# Editing a minibinder against holo-[acyl-carrier-protein] synthase

The target was holo-[acyl-carrier-protein] synthase from Vibrio cholerae serotype O1.

Target sequence: MIVGLGTDIAEIERVEKALARSGENFARRILTDSELEQFHASKQQGRFLAKRFAAKEAASKALGTGIAQGVTFHDFTISHDKLGKPLLILSGQAAELASQLQVENIHLSISDERHYAMATVILERR

Starting binder: EVEADVERLGRRDFRATFEHDGRTYTVRFRALRNAVIIPELSDRRLPYYIRRDGDDLEFEIEIDGDVVRFRVNVQ

Structure prediction before any mutation:
Amino acid sequence: MIVGLGTDIAEIERVEKALARSGENFARRILTDSELEQFHASKQQGRFLAKRFAAKEAASKALGTGIAQGVTFHDFTISHDKLGKPLLILSGQAAELASQLQVENIHLSISDERHYAMATVILERR
Amino acid sequence: EVEADVERLGRRDFRATFEHDGRTYTVRFRALRNAVIIPELSDRRLPYYIRRDGDDLEFEIEIDGDVVRFRVNVQ
């Protein structure tokens, strides 16, 4: 049973401009410490960050709050399995809300092309 | 890599306990098919990362500049 759905689109150029203006401080606002290590290794840092931004916005919308009401970007960590499939890690208020919704499955899909990154999150319970 | 004492609390609920420099740390988590929900990670925010390898979750937790690693089978 679907109990949440969120989608978000991020303009890569806007993210790149924010990075140019604020540097790593902007990235730290969105990324956890472990994600920052991957960001520094990325050959396309603006695109990397835009994907994470869209994914976390989509996840927060699926929870029903957006990045608000105690839900922050740092409540979400995006990892992968060995096949490269995204693994979403929830903590803090995001974890609390997911538990209240009795979430038993999370689906995350991330797409990008020249100008945009997009993410969709679906929350399921039994 | 350290040995974590892993206790299954329910079908998808786990508690991993390990020691580092004389202190005990606990991670309570729910393992979903494509996600991990962590309602509790000891008494402070520690940088962490979790990867999935089949039916195993591989934890990396940074404590005072050291990386503590352990695996949990979640099948």

All structures and binding effects here, however plausible, were computed rather than measured.

## Step 1

Change to the binder: leucine 32 to arginine, arginine 51 to tyrosine and arginine 52 to leucine. Predicted effect on its hold: looser. Leu32, on a binder strand, had rested against the target's Val103, Glu104 and Ile106, whereas arginine kept only Glu104. Losing those nonpolar partners may have outweighed the hydrogen bonds that Tyr51 and Leu52 added to the target's backbone at Lys82 and His80. The starting design remained the running best.

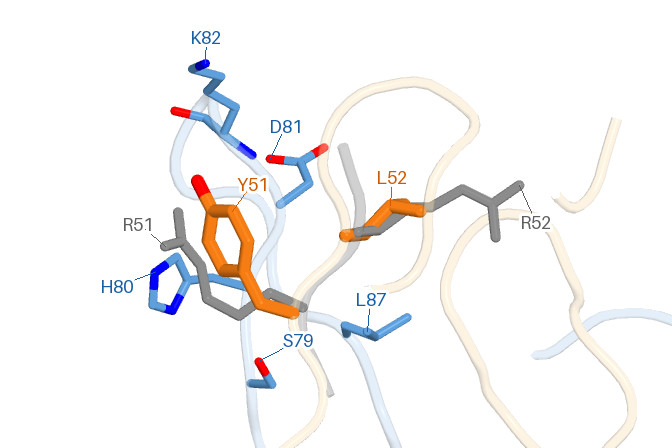
Arginine 52 to leucine and arginine 51 to tyrosine beside target His80, Asp81 and Lys82, with old side chains gray, new ones orange and target residues blue. Only one of the repeated predictions is pictured each time, with dashes for its possible hydrogen bonds; the description keeps to bonds found in a majority of the models.

## Step 2

Under alanine 35 to isoleucine, tyrosine 48 to tryptophan and arginine 51 to tyrosine, predicted affinity fell steeply. The binder's Ile35 kept target Ile106 but traded Leu88 for Leu90, so the site may favor something smaller. Trp48 lost tyrosine's hydrogen bond to target Ser91, and Tyr51 leaned on target His80 and Asp81. No single cause could be isolated, and nothing was kept.

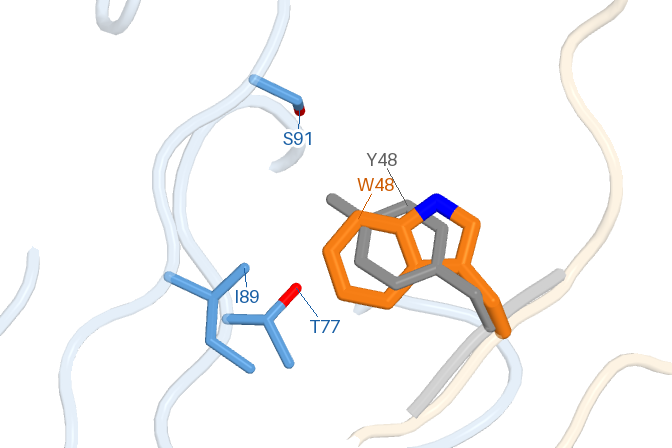
Tyrosine 48 to tryptophan near target Thr77, Ile89 and Ser91.

## Step 3

For the variant with leucine 32 to tyrosine, valine 36 to glutamate and glutamate 58 to tyrosine, predicted binding deteriorated badly. No reliable complex emerged, and the edits were dropped. The binder's Val36 had paired with the backbone of target Leu88 and Leu90 while touching Leu87 and Ile89. A charge would plausibly suit that greasy strand poorly.

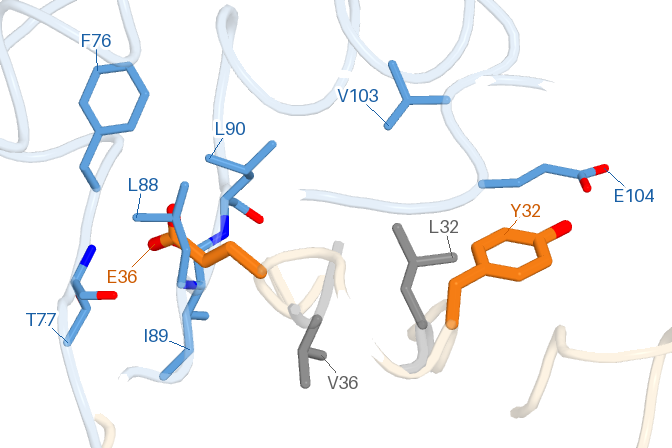
Leucine 32 to tyrosine and valine 36 to glutamate, overlaid on the earlier pose, near target Leu88, Ile89, Val103 and Glu104.

## Step 4

With arginine 33 to tyrosine, isoleucine 38 to threonine and arginine 52 to glutamine, the binder was predicted to grip far worse. Its smaller, polar Thr38 kept the backbone bond to target Leu90 but left Ile89. Tyr33 only grazed the target, and Gln52 reproduced arginine's contacts. These modest shifts did not explain so large a drop, and the variant was discarded.

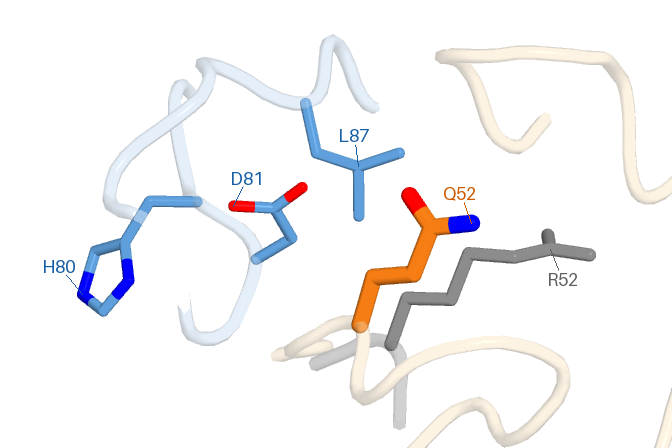
Arginine 52 to glutamine beside target His80, Asp81 and Leu87.

## Step 5

Judged against the running best, the variant with arginine 33 to tryptophan, proline 47 to valine and glutamate 58 to arginine had a looser predicted hold. The binder's Val47 met target Asp33 as proline had, and the other two positions stayed peripheral. Proline may have stiffened its loop usefully, but the contacts gave no clear reason. None was retained.

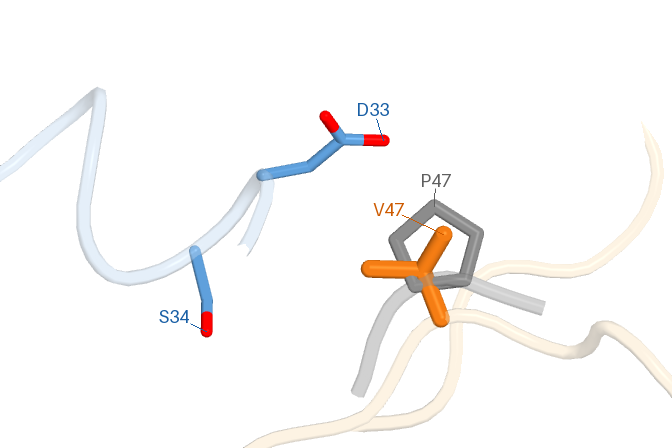
Proline 47 to valine near target Asp33 and Ser34.

## Step 6

When leucine 32 to tryptophan, asparagine 34 to methionine and aspartate 53 to glutamate were introduced, the predicted verdict was severe impairment. The binder's Trp32 gained a bond to the backbone of target Glu104 but lost Ile106, perhaps being too broad for leucine's place. Met34 reached target His107 and Leu108, while Glu53 lacked aspartate's salt bridge to target Lys82. The running best stood.

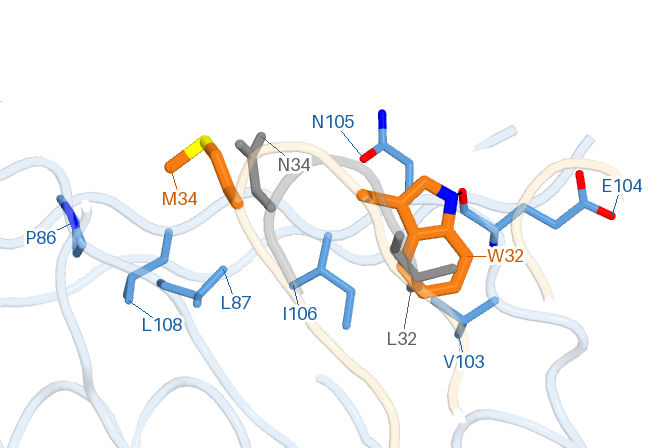
Asparagine 34 to methionine and leucine 32 to tryptophan near target Val103, Glu104, Ile106 and Leu108.

## Step 7

Change: asparagine 34 to histidine, valine 36 to asparagine and isoleucine 38 to methionine. Predicted effect on the binder's hold: much looser. The variant found no dependable placement and was set aside. All three positions had bonded to the target's backbone at Leu88 or Leu90. Replacing branched, strand-favoring valine and isoleucine may have undermined that pairing.

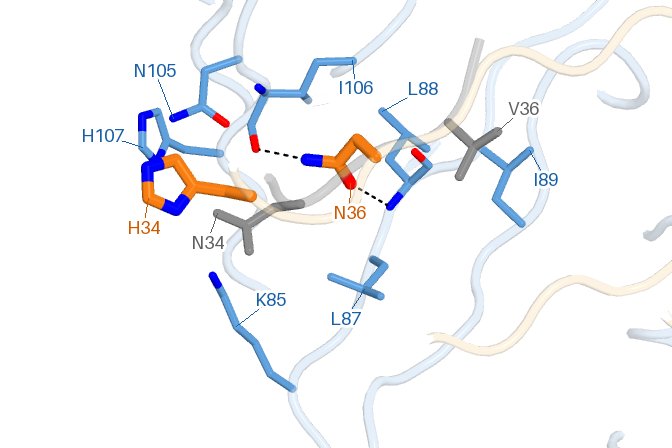
Valine 36 to asparagine and asparagine 34 to histidine near target Leu87, Leu88 and Ile89.

## Step 8

Under arginine 33 to glutamine, arginine 52 to histidine and aspartate 53 to leucine, computed affinity went down sharply. The binder's His52 touched target Asp81 and Leu87 but lost the backbone bond to Lys82, and uncharged Leu53 could not bridge to that lysine. Gln33 stayed marginal. This end of the binder strand may have loosened, and the edits were rejected.

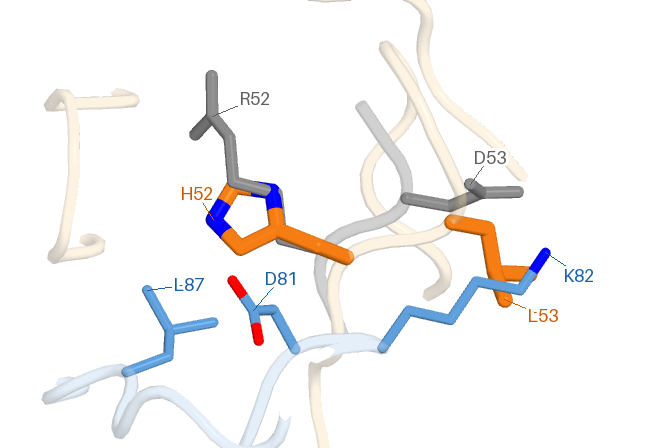
Arginine 52 to histidine and aspartate 53 to leucine beside target Asp81, Lys82 and Leu87.

## Step 9

For the variant with arginine 33 to proline, tyrosine 48 to histidine and arginine 51 to isoleucine, predicted binding improved. The contacts did not show why. The binder's His48 kept its backbone bond to target Ser34 but gave up Ile89 and Ser91, and Pro33 and Ile51 only brushed the target. The binder also lost Val36's contact with target Ile89 and Asp53's salt bridge, so neither seemed essential. Proline may have steadied its loop, and isoleucine its strand. All three edits entered the running best.

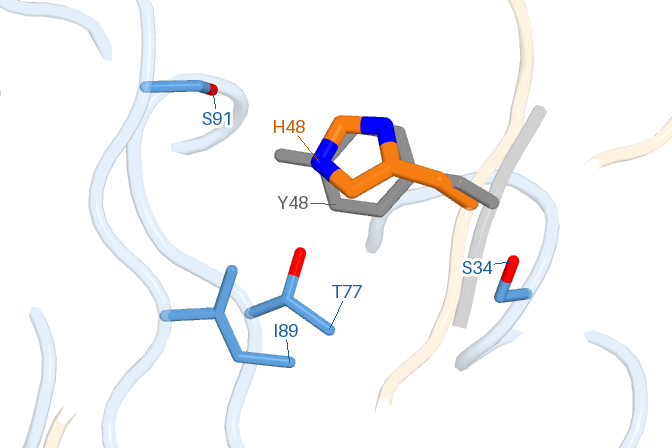
Tyrosine 48 to histidine near target Ser34, Thr77, Ile89 and Ser91.

## Step 10

With leucine 32 to phenylalanine, proline 33 to glutamate and isoleucine 50 to phenylalanine, the modelled grip was far worse. The binder's Phe32 lost target Ile106, and Phe50 kept its backbone bond to target Ser79 while leaving Ile89. Glu33 made little contact and removed any stiffening from proline. The rings may have fitted poorly, and nothing was carried forward.

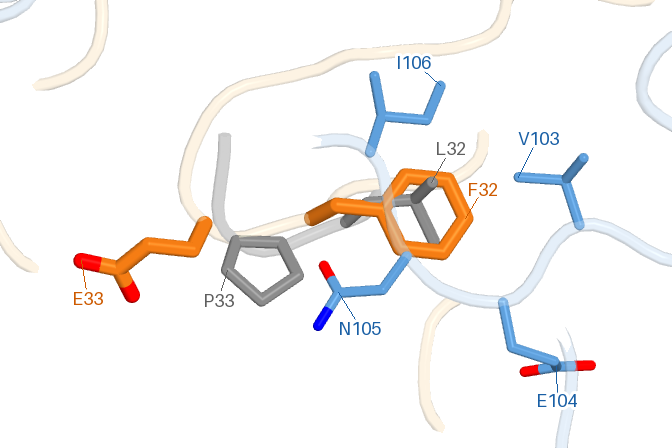
Leucine 32 to phenylalanine and proline 33 to glutamate near target Glu104, Asn105 and Ile106.

## Step 11

Against the running best, the variant with isoleucine 38 to valine, arginine 44 to proline and isoleucine 51 to valine had a predicted hold neither firmer nor looser. The binder's Val38 lost target Ile89 but still bonded to the Leu90 backbone. Pro44 left target Gly92, and Val51 remained peripheral. Valine probably preserved the strand character at both sites. The edits were not adopted.

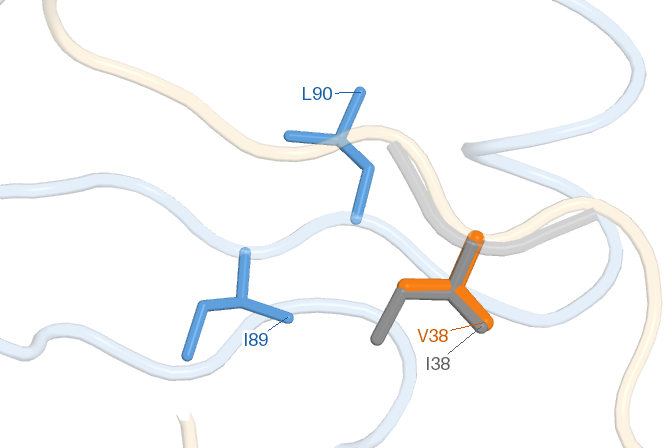
Isoleucine 38 to valine beside target Ile89 and Leu90.

## Step 12

Once alanine 35 to proline, valine 36 to phenylalanine and proline 47 to isoleucine were introduced, the predicted verdict was heavy impairment. No trustworthy complex was obtained. Proline lacks an amide hydrogen and tends to distort strands, so at binder position 35 it may have disturbed the pairing with target Leu88 and Leu90. Phe36 added bulk next door. The running best was unchanged.

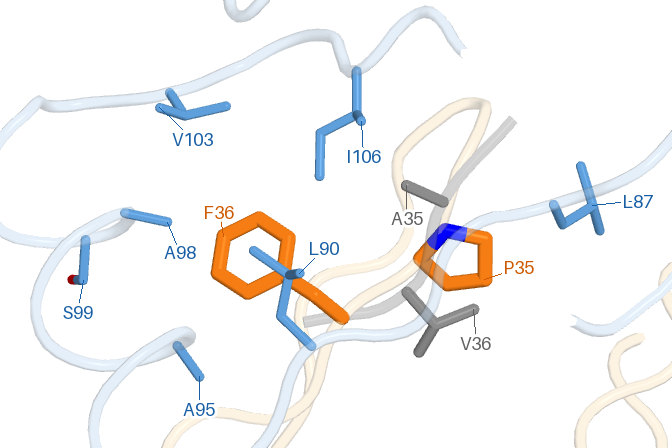
Valine 36 to phenylalanine and alanine 35 to proline near target Leu87, Leu90 and Ile106.

## Step 13

Change: isoleucine 37 to leucine, proline 39 to leucine and isoleucine 50 to alanine. Predicted effect on the binder's hold: tighter. Its Leu37 moved from target Ala95 to Leu90 and Ala98, while Leu39 settled on Ala95, which proline had only skimmed. Together they plausibly covered more of the nonpolar patch between the target's strand and helix. Ala50 gave up target Ile89 but kept its backbone bond to Ser79. Credit could not be divided, and all three joined the running best.

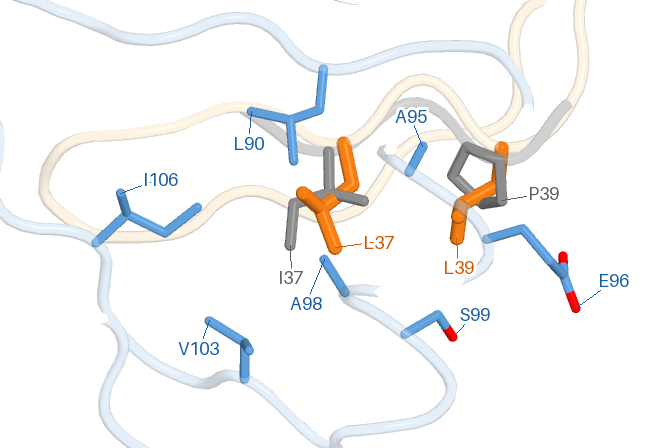
Isoleucine 37 to leucine and proline 39 to leucine near target Leu90, Ala95 and Ala98.

## Step 14

Under leucine 32 to lysine, alanine 50 to proline and glutamate 58 to aspartate, predicted affinity plunged. The binder had no convincing placement, and the variant was dropped. Lys32 put a charge where leucine had met target Val103 and Ile106, and Pro50 may have broken the backbone bond to target Ser79. Asp58 shortened a side chain that by then formed a salt bridge with target Lys82.

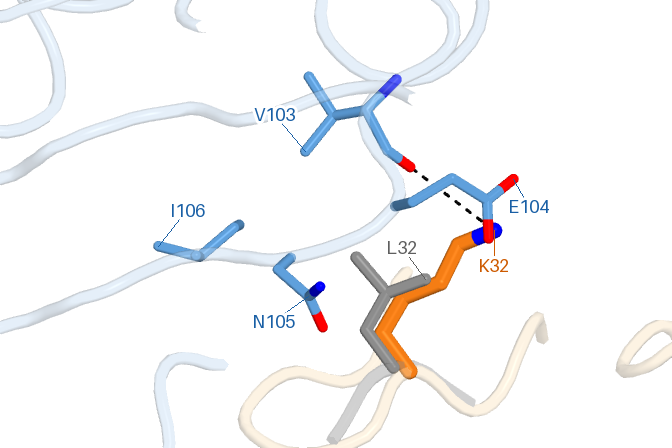
Leucine 32 to lysine near target Val103, Glu104 and Ile106.

## Step 15

For the variant with arginine 30 to tyrosine, tyrosine 49 to valine and arginine 52 to valine, predicted binding deteriorated. The binder's Tyr49 had lain against target Ser34, Thr77 and Ser79, hydrogen bonding to Gln38 and Ser79. Valine touched Ser34 and Ile89 but lost those bonds, a likely cost. Val52 lost the backbone bond to target His80, and Tyr30 contributed little contact. None was kept.

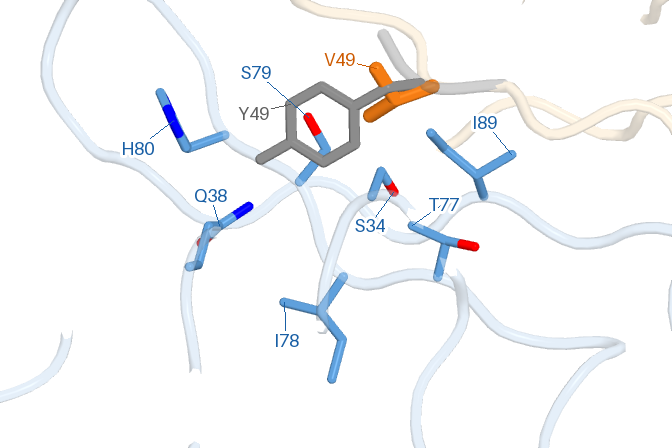
Tyrosine 49 to valine among target Ser34, Gln38, Thr77 and Ser79.

## Step 16

With arginine 44 to glycine, leucine 46 to arginine and tyrosine 49 to alanine, the binder was predicted to grip worse. Its Ala49 shed all of tyrosine's contacts and only grazed target Ile89. Arg46 newly reached target His74 and Ser91, apparently without compensating, and Gly44 made no lasting contact. The running best stayed.

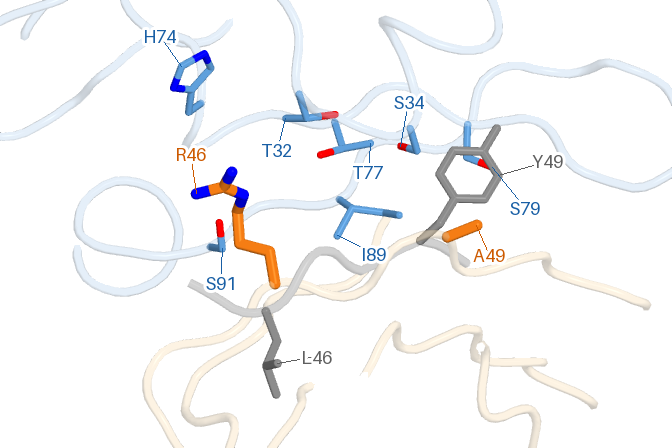
Tyrosine 49 to alanine and leucine 46 to arginine near target His74, Ser79, Ile89 and Ser91.

## Step 17

Compared with the running best, the variant with arginine 30 to glutamate, proline 47 to isoleucine and alanine 50 to glutamate had a much looser predicted hold. Binder positions 30 and 47 kept their contacts. Glu50 still bonded to target Ser79 but set a carboxylate against Ile89, which the binder's Ile38 no longer touched. Charge on that nonpolar surface may have been costly, and the edits were discarded.

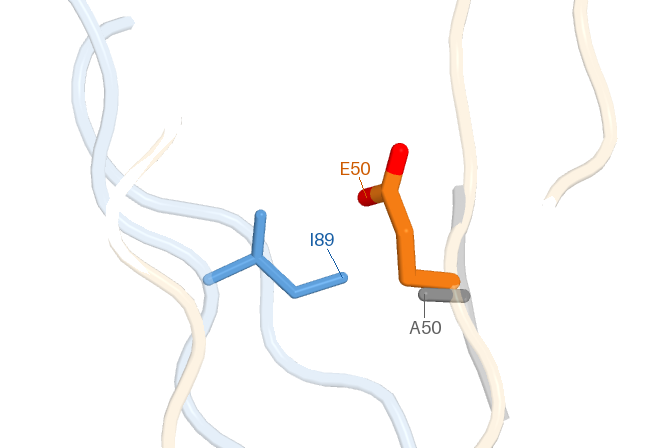
Alanine 50 to glutamate beside target Ile89.

## Step 18

When arginine 11 to lysine, leucine 32 to tyrosine and arginine 52 to asparagine were introduced, the predicted verdict was major impairment. The binder's Tyr32 bonded to the backbone of target Val103 but lost Ile106, and Asn52 lost the backbone bond to target Lys82. These losses seemingly outweighed Lys11's escape from the like charge of target Arg126 and a restored salt bridge from binder Asp53. Nothing was retained.

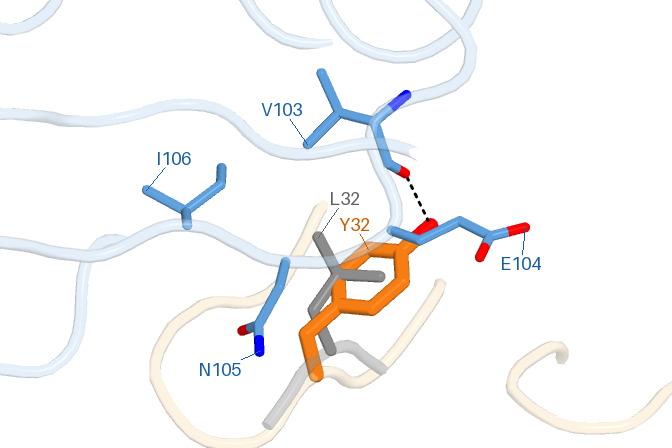
Leucine 32 to tyrosine near target Val103, Glu104 and Ile106.

## Step 19

Change: arginine 12 to lysine, arginine 44 to histidine and glutamate 62 to aspartate. Predicted effect on the binder's hold: essentially none. Its Lys12 gained a hydrogen bond to the backbone of target Glu104, His44 drew away from target Gly92, and Asp62 avoided the like charge of target Glu37. These outlying contacts seemed to matter little, and the running best stood.

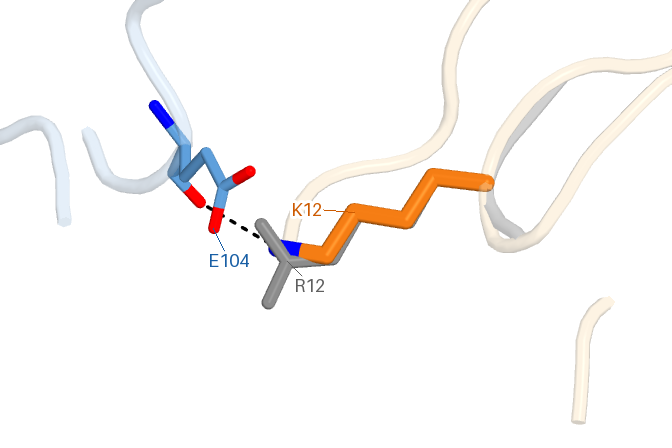
Arginine 12 to lysine beside target Glu104.

## The final design

The overall best came from step 13 and was predicted to bind far better than the start, with a confidently modelled interface. It carried Pro33, His48 and Ile51 from step 9, plus Leu37, Leu39 and Ala50.

Final binder: EVEADVERLGRRDFRATFEHDGRTYTVRFRALPNAVLILELSDRRLPHYAIRDGDDLEFEIEIDGDVVRFRVNVQ

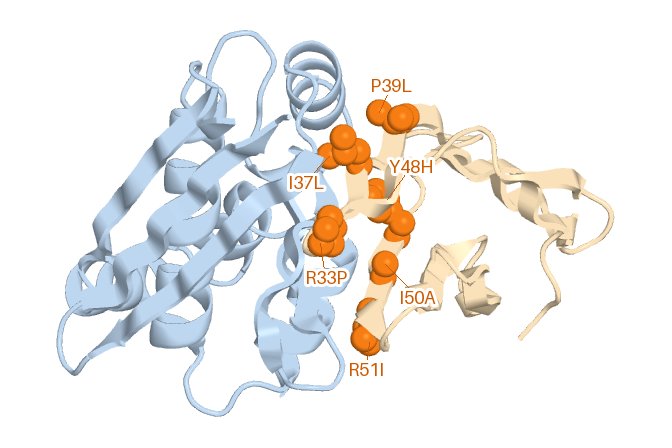
The whole final complex, with the target pale blue, the binder pale orange and side chains that differ from the start as orange spheres.

## What the target wanted

The predictions favored two runs of backbone pairing: binder residues 34, 36 and 38 with target Leu88 and Leu90, and binder residues 50 and 52 with target Ser79, His80 and Lys82. Nonpolar side chains suited the first run: a small Ala35, Val36, isoleucine or valine at 38, and leucines at 37 and 39 facing target Leu90, Ala95 and Ala98.

They also favored binder Leu32 against target Val103 and Ile106, Tyr49 bonding to target Gln38 and Ser79, a compact nonpolar residue at 50, and Arg52 beside target Asp81. Prolines suited the binder's loops at 33 and 47, while positions 12, 44 and 62 appeared tolerant.

Predicted binding suffered in variants with aromatic or charged residues at binder positions 32, 36 or 50, proline at 35 or 50, a shortened side chain at 49, or any replacement tried for Arg52. Because edits always came in groups, these preferences remained inferences.